# Mutating a nanobody against a TRAPPC2-like protein

The target is trafficking protein particle complex subunit 2-like protein from Dictyostelium discoideum.

Target sequence: MKKIVCVAIVGKGNNPLFIQDFSSSITDENKLKLHYIVHCSLDIIEDKPGSNKKLPSDMYLGLLYPTEDYKVYGYLTNTKIKFIIVVLDTSDIKDSDLKLFFKRLQTLFINTTSNPFYKPNSKVESKKFLQEVTNLVPSL

Starting nanobody, numbered sequentially: QLQLVESGGGLVQAGGSLRLSCTASGSTNSMGWFRQGPGKEREFVAYIFIRLGVTYYADSVKGRFTISRDNAKNTLYLQMNSLKSEDTAVYYCAAHVNRFNLDAVWGKGTRVTVSS

A model of the two together, with the target as the first chain:
């Protein structure tokens, strides 16, 4: 059973670069619910102390907020890229596992965005990247 | 309880334009539009996340429809241009009140009919 129901990567200007739904939901209304969670997480990140200043290094943000069905975790790069994962509320996940997952996700993102044909701060539409993230999700 | 009241629906010929409005009785975190055509399931049209101003559109309406909001009036707009017969539907306003309640609040809808 997958613990992760959504993986999102959001650019410096709060522009979505990648949002992937891993839930079994098929309705537009349920997909909107996950997108809404991601955007509420951006509000929380914006309110954290120091989020608007240059960061010395990448920063694991931990639990951003719980919902009835989900827990939402965040990671902020020194370049202000936001990584957000949404997991089932019943999941019992250690902070060490979450830190490792975010670092692996960041590695995949850096590799994909280092391609000379990738336009900076644009959507990530690589099928290879999608497959790599899909393969990473069960490791949590 | 939040109330959403849509207006601006009507009959319009293909290629024409129409503007829908939705007024909220209180504060919202996000607002948007869904539509339900004859014999179809309700589908997403457009949505705006108010604090950060991020917008999303269904592929079928990109470039033709524009979502916007007047914060002073708590009013959401949908500008619909280059209308097609496929755009015929009841248009529903939806809103989320806060980050803790993930279920949207819905209006009663306004009918749009696009004649060829």
């Amino acid at each position: 059973m997958k613990k992760i129901v959504c993986v999102a990567i959001v650019g410096k200007g709060n522009n979505p670069l990648f949002i992937q739904d891993f839930s079994s939901s098929i309705t537009d209304e349920n997909k909107l619910k996950l997108h809404y969670i991601v955007h509420c997480s951006l509000d929380i990140i914006e309110d954290k102390p120091g989020s608007n200043k240059k960061l010395p290094s990448d920063m694991y943000l931990g639990l951003l907020y719980p919902t009835e069905d989900y827990k939402v975790y965040g990671y902020l790069t020194n370049t202000k890229i936001k990584f957000i994962i949404v997991v089932l509320d019943t999941s019992d996940i250690k902070d060490s596992d979450l830190k490792l997952f975010f670092k692996r996700l960041q590695t995949l993102f850096i590799n994909t965005t280092s391609n000379p044909f990738y336009k900076p701060n644009s959507k990530v539409e690589s099928k290879k990247f999608l497959q790599e993230v899909t393969n990473l999700v069960p490791s949590l | 309880q939040l109330q959403l009241v849509e207006s601006g629906g009507g009959l319009v010929q293909a290629g024409g334009s129409l503007r829908l409005s939705c007024t909220a009785s209180g504060s919202t975190n996000s607002m948007g539009w869904f539509r339900q055509g004859p014999g179809k399931e309700r589908e997403f049209v457009a949505y705006i996340f108010i604090r950060l101003g991020v917008t999303y559109y269904a592929d079928s309406v990109k470039g033709r429809f524009t979502i916007s909001r007047d914060n002073a009036k708590n009013t959401l707009y949908l500008q619909m241009n280059s209308l097609k017969s496929e755009d015929t539907a009841v248009y529903y306003c939806a809103a989320h009140v806060n980050r803790f309640n993930l279920d949207a609040v819905w209006g009663k809808g306004t009918r749009v009919t696009v004649s060829s």

All structures and binding outcomes here are computational predictions, and none has been measured.

## Round 1: N29S + Y47N + N101V + L102E

Binder Asn29 hydrogen-bonds to target Tyr36, which Asn101 grazes. Tyr47 touches target Leu32, and Leu102 sits among target Lys33, Tyr36, Ile37 and Thr67.

Predicted affinity decreases sharply, so the starting design remains the parent. No reliable pose emerges; placing a charge in Leu102's largely nonpolar site is one plausible cause.

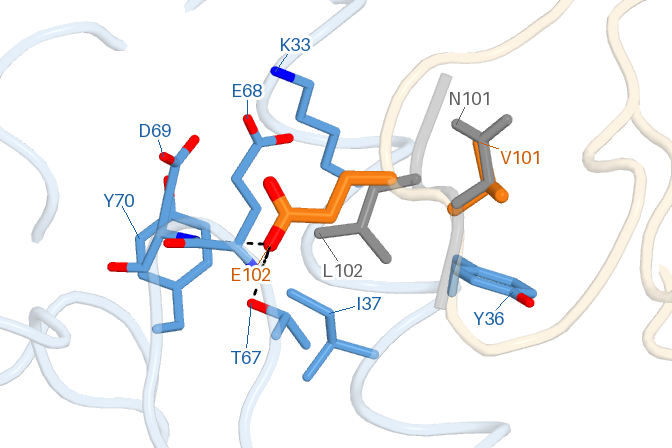
L102E and N101V by target Lys33, Tyr36 and Ile37, with old side chains gray, new ones orange and target residues blue. Only one of the repeated predictions is pictured each time, with dashes for its possible hydrogen bonds; some don't hold up in repeat predictions, and the text doesn't count them.

## Round 2: Y47F + V54H + V97W + L102F

Binder Tyr47 and Val54 touch target Leu32 and His39, respectively. Val97 brushes target Tyr36, which Leu102 also contacts.

The variant is predicted to bind far worse. Its placement is uncertain, though the larger rings at 97 and 102 may crowd the interface.

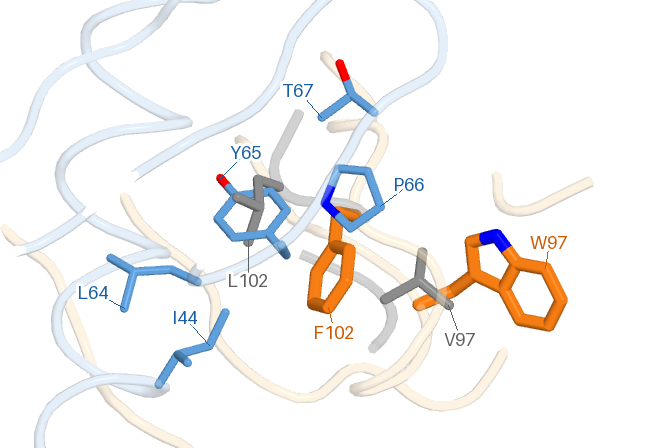
L102F and V97W near target Ile44, Tyr65 and Thr67, with the parent overlaid on the new pose.

## Round 3: L52R + H96L + D103E

Binder Leu52 touches target Leu42, His96 lies against target Leu32 and Tyr36, and Asp103 pairs with target Lys33.

Predicted binding probably weakens. Arg52 forms salt bridges with target Asp43 and Glu46, and Leu96 keeps histidine's contacts. However, the bridges from 103 to target Lys33 and from Arg51 to target Asp47 disappear, perhaps outweighing the gains.

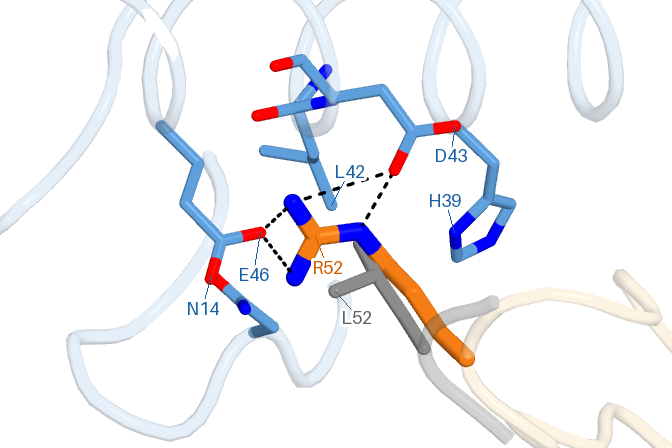
L52R with target Leu42, Asp43 and Glu46.

## Round 4: H96L + R99P + L102P + D103E

Binder Arg99 rests on target Cys40, Ile44 and Tyr65. His96 and Leu102 touch target Tyr36, while Asp103 pairs with target Lys33.

The set is expected to hurt, with some doubt. Leu96 and Pro102 preserve the packing, but Pro99 loses target Ile44. Glu103 keeps its salt bridge yet approaches target Glu29 and Asp69, suggesting repulsion.

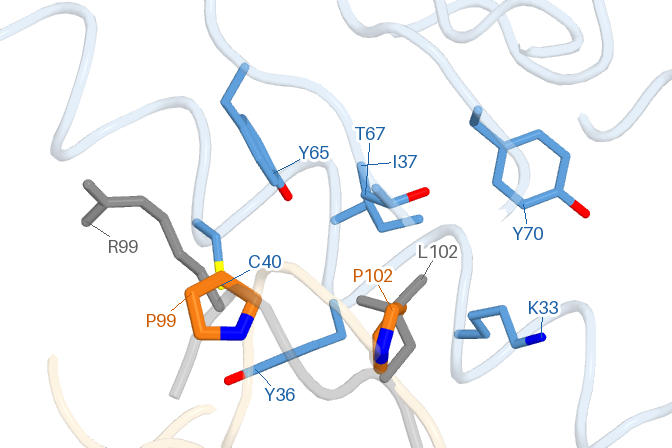
L102P and R99P with target Tyr36, Cys40 and Tyr65.

## Round 5: H96Y + N101V + L102Q

Binder His96, Leu102 and, faintly, Asn101 all meet target Tyr36.

These mutations are predicted to weaken binding greatly. The complex cannot be modelled confidently. As in round 1, a polar residue at 102 is suspect, although both variants also carry N101V.

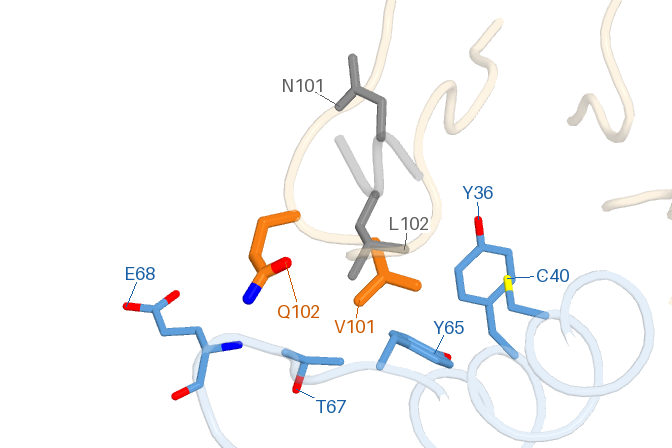
L102Q and N101V near target Tyr36, Tyr65 and Thr67, with the parent overlaid on the new pose.

## Round 6: T55I + H96M + R99P + L102P

Binder Thr55 has no persistent partner. His96 and Leu102 touch target Tyr36, and Arg99 reaches target Cys40, Ile44 and Tyr65.

Predicted affinity decreases. Ile55 stays unengaged and Met96 adds target Lys33, but Pro99 only skims the surface and Pro102 loses target Thr67. Binder Asn29 also loses its hydrogen bond. Two rigid prolines may fit this loop poorly.

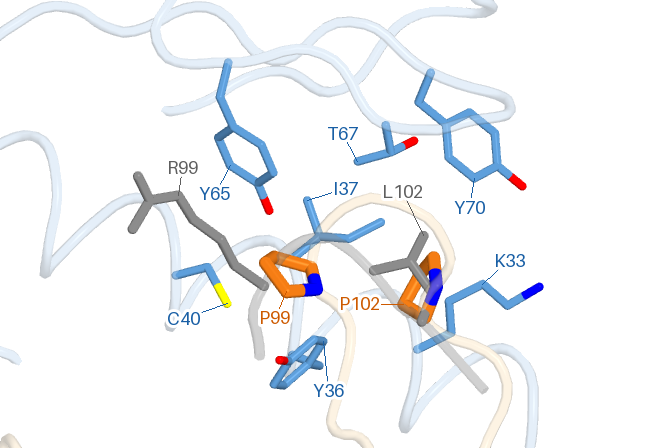
L102P and R99P with target Tyr36, Ile37 and Tyr65.

## Round 7: L52Y + F100Y + L102I + A104F

Binder Leu52 touches target Leu42, and Leu102 occupies the site by target Ile37. Phe100 and Ala104 have no stable contacts.

This variant is predicted to bind better and becomes the parent. Tyr52 adds target Asn14 and a hydrogen bond to target Asp43, while Tyr100 meets target Tyr65. Ile102 trades target Thr67 for Tyr70, and Phe104 covers target Glu29, Leu32 and Lys33. Broader burial likely helps, though no mutation is isolated.

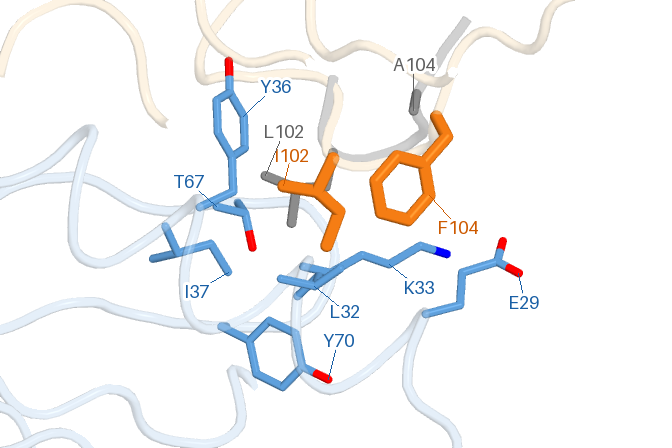
L102I and A104F with target Glu29, Leu32, Lys33 and Tyr70.

## Round 8: N29G + F49H + N98G + F104A

Binder Asn29 and the backbone of Asn98 hydrogen-bond to target Tyr36. Phe49 lies against target His35, Tyr36 and His39, and Phe104 covers the patch around target Leu32.

Predicted affinity falls steeply, leaving no trustworthy pose. Reduced hydrophobic surface and two flexible glycines could both contribute.

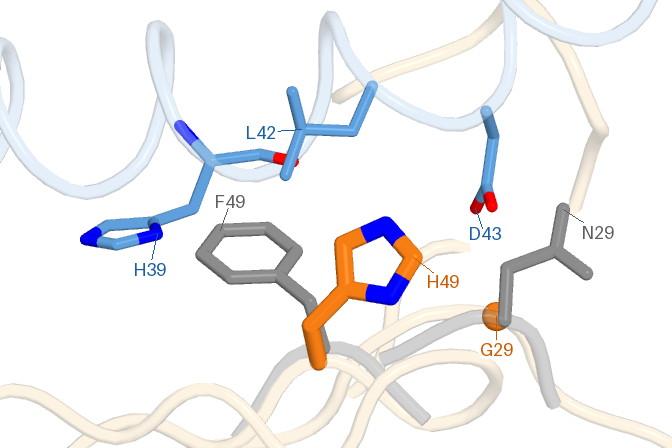
F49H and N29G near target His39, Leu42 and Asp43, with the parent overlaid on the new pose.

## Round 9: N29I + F49Y + R51H

Binder Asn29 and Phe49 both contact target Tyr36, and Arg51 forms a salt bridge with target Asp43.

The combination is predicted to strengthen binding and is carried forward. Ile29 stays against target Tyr36 without the hydrogen bond. Tyr49 and His51 both hydrogen-bond to target Asp43, and Tyr52 gains a bond to target Glu46. This network may more than repay the lost salt bridge.

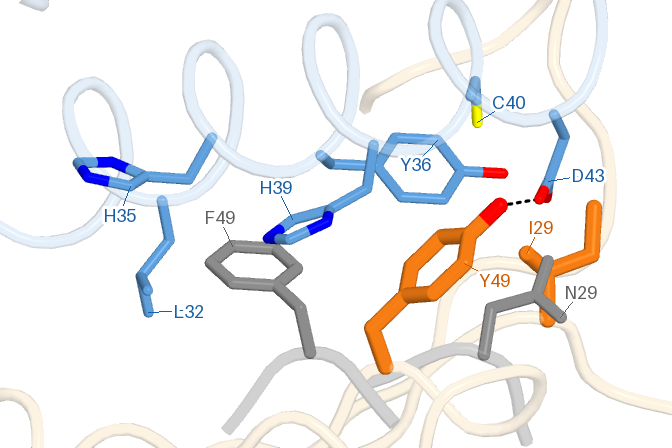
F49Y and N29I with target Tyr36, His39 and Asp43.

## Round 10: Y47M + H96V + N98V

Binder Tyr47 touches target Leu32, while His96 and the Asn98 backbone engage target Tyr36.

The changes are expected to hurt badly. There is no dependable pose to explain why, though β-branched valines might distort the loop.

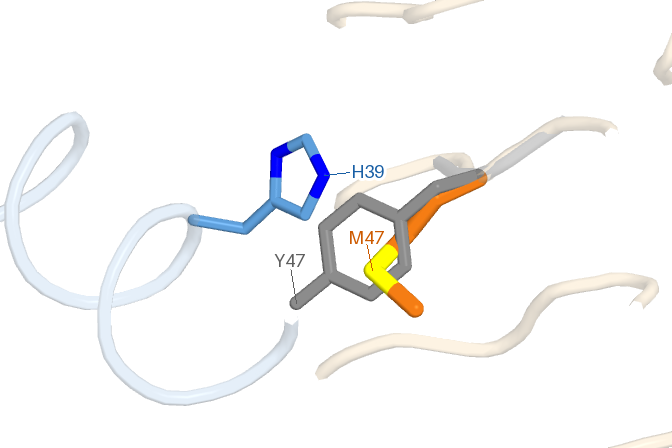
Y47M near target His39, with the parent overlaid on the new pose.

## Round 11: I29R + Y49F + H51R + V54T

Binder Ile29 touches target Tyr36, Tyr49 and His51 hydrogen-bond to target Asp43, and Val54 meets target His39.

Predicted affinity is about unchanged, and the parent stays. Both arginines pair with target Asp43, Arg51 also reaches target Asp47, and Thr54 adds target Pro16. The salt bridges seem to offset hydrogen bonds lost at 49, 51 and 52.

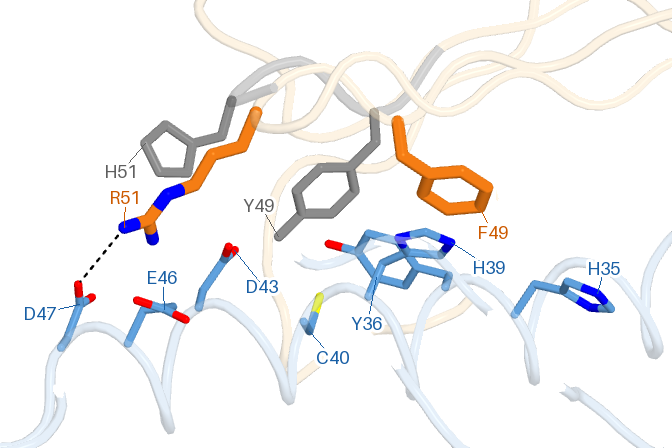
Y49F and H51R with target His39, Asp43 and Asp47.

## Round 12: Y52R + H96M + I102L + D103E

Binder Tyr52 hydrogen-bonds to target Asp43 and Glu46. His96 and Ile102 touch target Tyr36, and Asp103 pairs with target Lys33.

The variant is predicted to bind about as well and is not kept. Arg52 bridges to the same acids, Met96 and Leu102 retain similar packing, and Glu103 scarcely reaches the lysine. These look like roughly even exchanges.

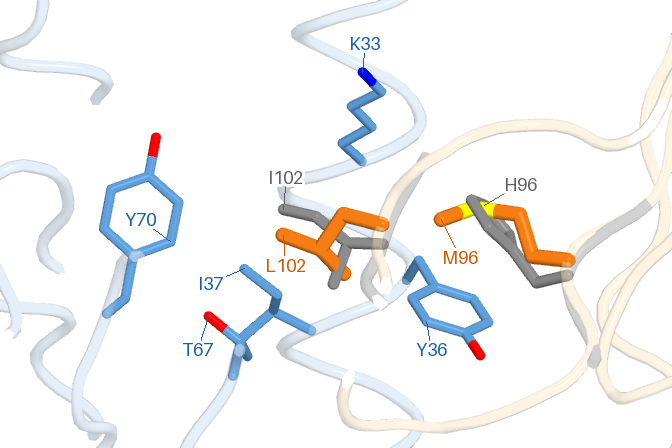
I102L and H96M with target Lys33, Tyr36 and Ile37.

## Round 13: Y49I + H51N + Y52H + Y56T

Binder Tyr49, His51 and Tyr52 all hydrogen-bond to target Asp43, while Tyr56 engages target His35 and His39.

Binding is predicted to be much weaker. Ile49 retains only target His39, and Asn51 and Thr56 lose steady contact, although His52 still bonds to target Asp43. The smaller side chains probably cannot span the gap to the helix.

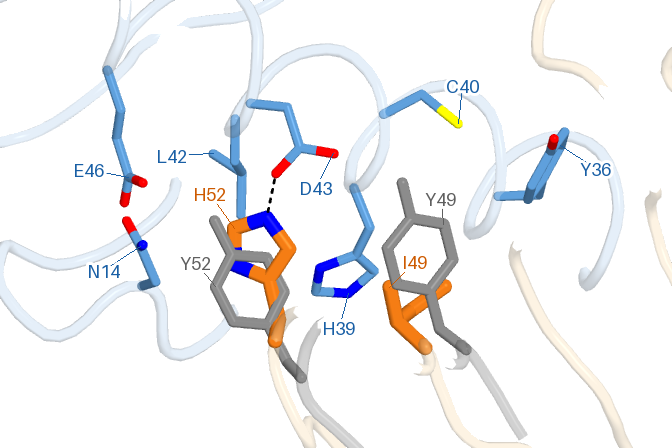
Y52H and Y49I with target His39, Leu42 and Asp43.

## Round 14: Y49F + Y52R + Y100G + I102L

Binder Tyr49 and Tyr52 bond to target Asp43. Tyr100 rests on target Thr67 and Glu68, and Ile102 sits by target Ile37.

This set is predicted to weaken binding. Phe49 loses its hydrogen bond, Arg52 forms salt bridges and Leu102 keeps the packing. Gly100 retains only a backbone bond to target Glu68. The other three mutations appear in neutral variants, making the missing ring at 100 the likeliest cause.

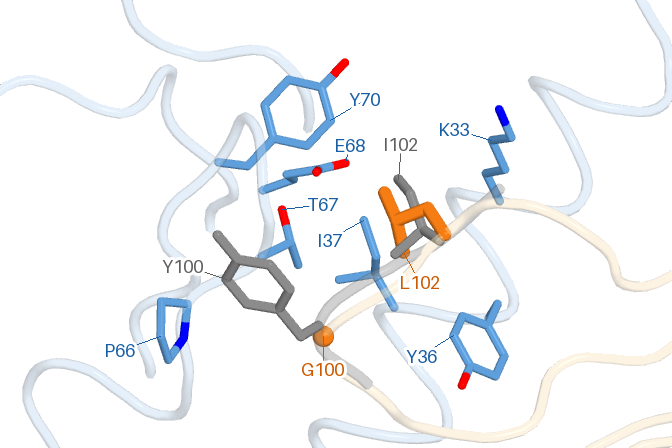
I102L and Y100G with target Ile37, Thr67 and Glu68.

## Round 15: I29R + Y49F + H51R + H96L

Binder Ile29 and His96 touch target Tyr36, while Tyr49 and His51 bond to target Asp43.

Predicted affinity increases slightly, giving a new parent. The arginines form the salt bridges seen in round 11, Phe49 meets target His35, Tyr36 and His39, and Leu96 spans target Leu32, Lys33 and Tyr36. Leucine's wider packing may supply the edge, but the two rounds also differ at 54.

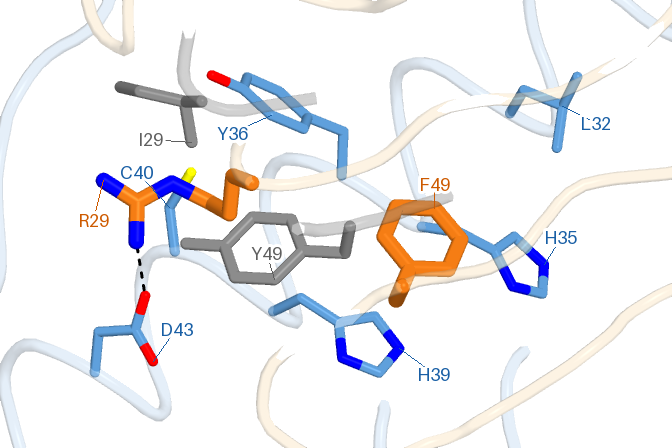
Y49F and I29R with target Tyr36, Cys40 and Asp43.

## Round 16: Y52R + V54T + I102L + D103E

Binder Tyr52 bonds to target Asp43, and Val54 touches target Pro16 and His39. Ile102 contacts target Lys33, which Asp103 now only grazes.

Little change in binding is expected, so the parent stands. Arg52 pairs with target Asp43 and Glu46, Thr54 loses target Pro16, Leu102 swaps target Thr67 for Tyr70, and Glu103 disengages. Gains and losses apparently cancel.

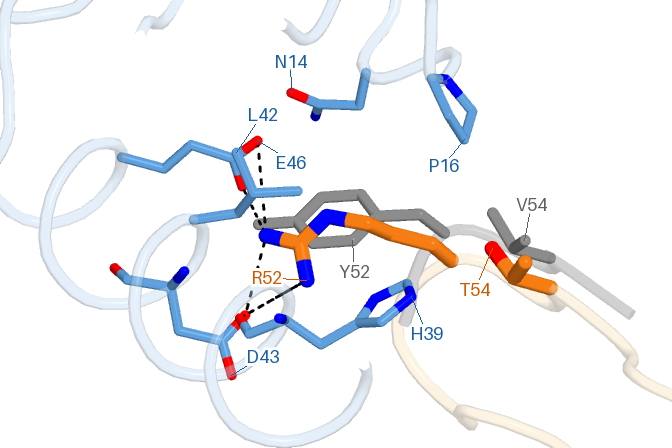
Y52R and V54T with target Pro16, His39, Asp43 and Glu46.

## The final design and what the target favors

The best design comes from round 15. It carries N29R + L52Y + H96L + F100Y + L102I + A104F relative to the start and is predicted to bind far better.

Final sequence: QLQLVESGGGLVQAGGSLRLSCTASGSTRSMGWFRQGPGKEREFVAYIFIRYGVTYYADSVKGRFTISRDNAKNTLYLQMNSLKSEDTAVYYCAALVNRYNIDFVWGKGTRVTVSS

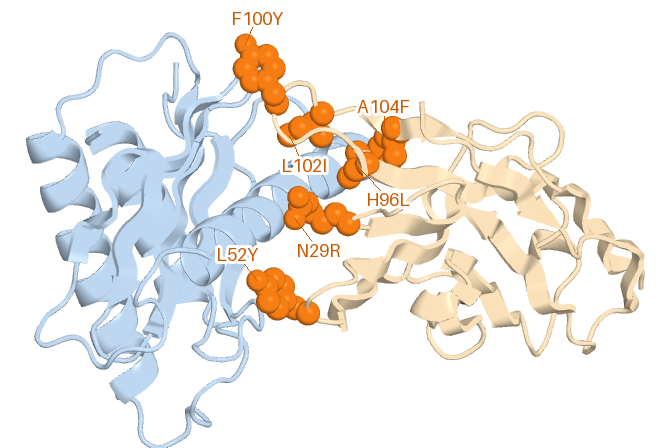
The final complex, target pale blue and binder pale orange, with side chains that differ from the start as orange spheres.

The predictions favor broad nonpolar coverage of the target helix around Leu32, Lys33, Tyr36 and Ile37, here supplied by binder Leu96, Ile102 and Phe104. Leucine also appears acceptable at 102. They favor aromatic rings at binder 49 and 56 against target His35 and His39, and at 100 against the loop bearing target Thr67 and Glu68. Binder Tyr47 and Asn98 seem worth preserving, though neither is mutated alone.

The target's acidic patch of Asp43, Glu46 and Asp47 suits hydrogen-bond donors or arginines, supplied from binder 29, 49, 51 and 52. Exchanging one kind for the other tends to change predicted affinity little.

The predictions disfavor combinations that shrink the interface aromatics, put polar or aromatic residues at 102, or place prolines at both 99 and 102. Lengthening binder Asp103 to glutamate shows no predicted benefit in any combination tried.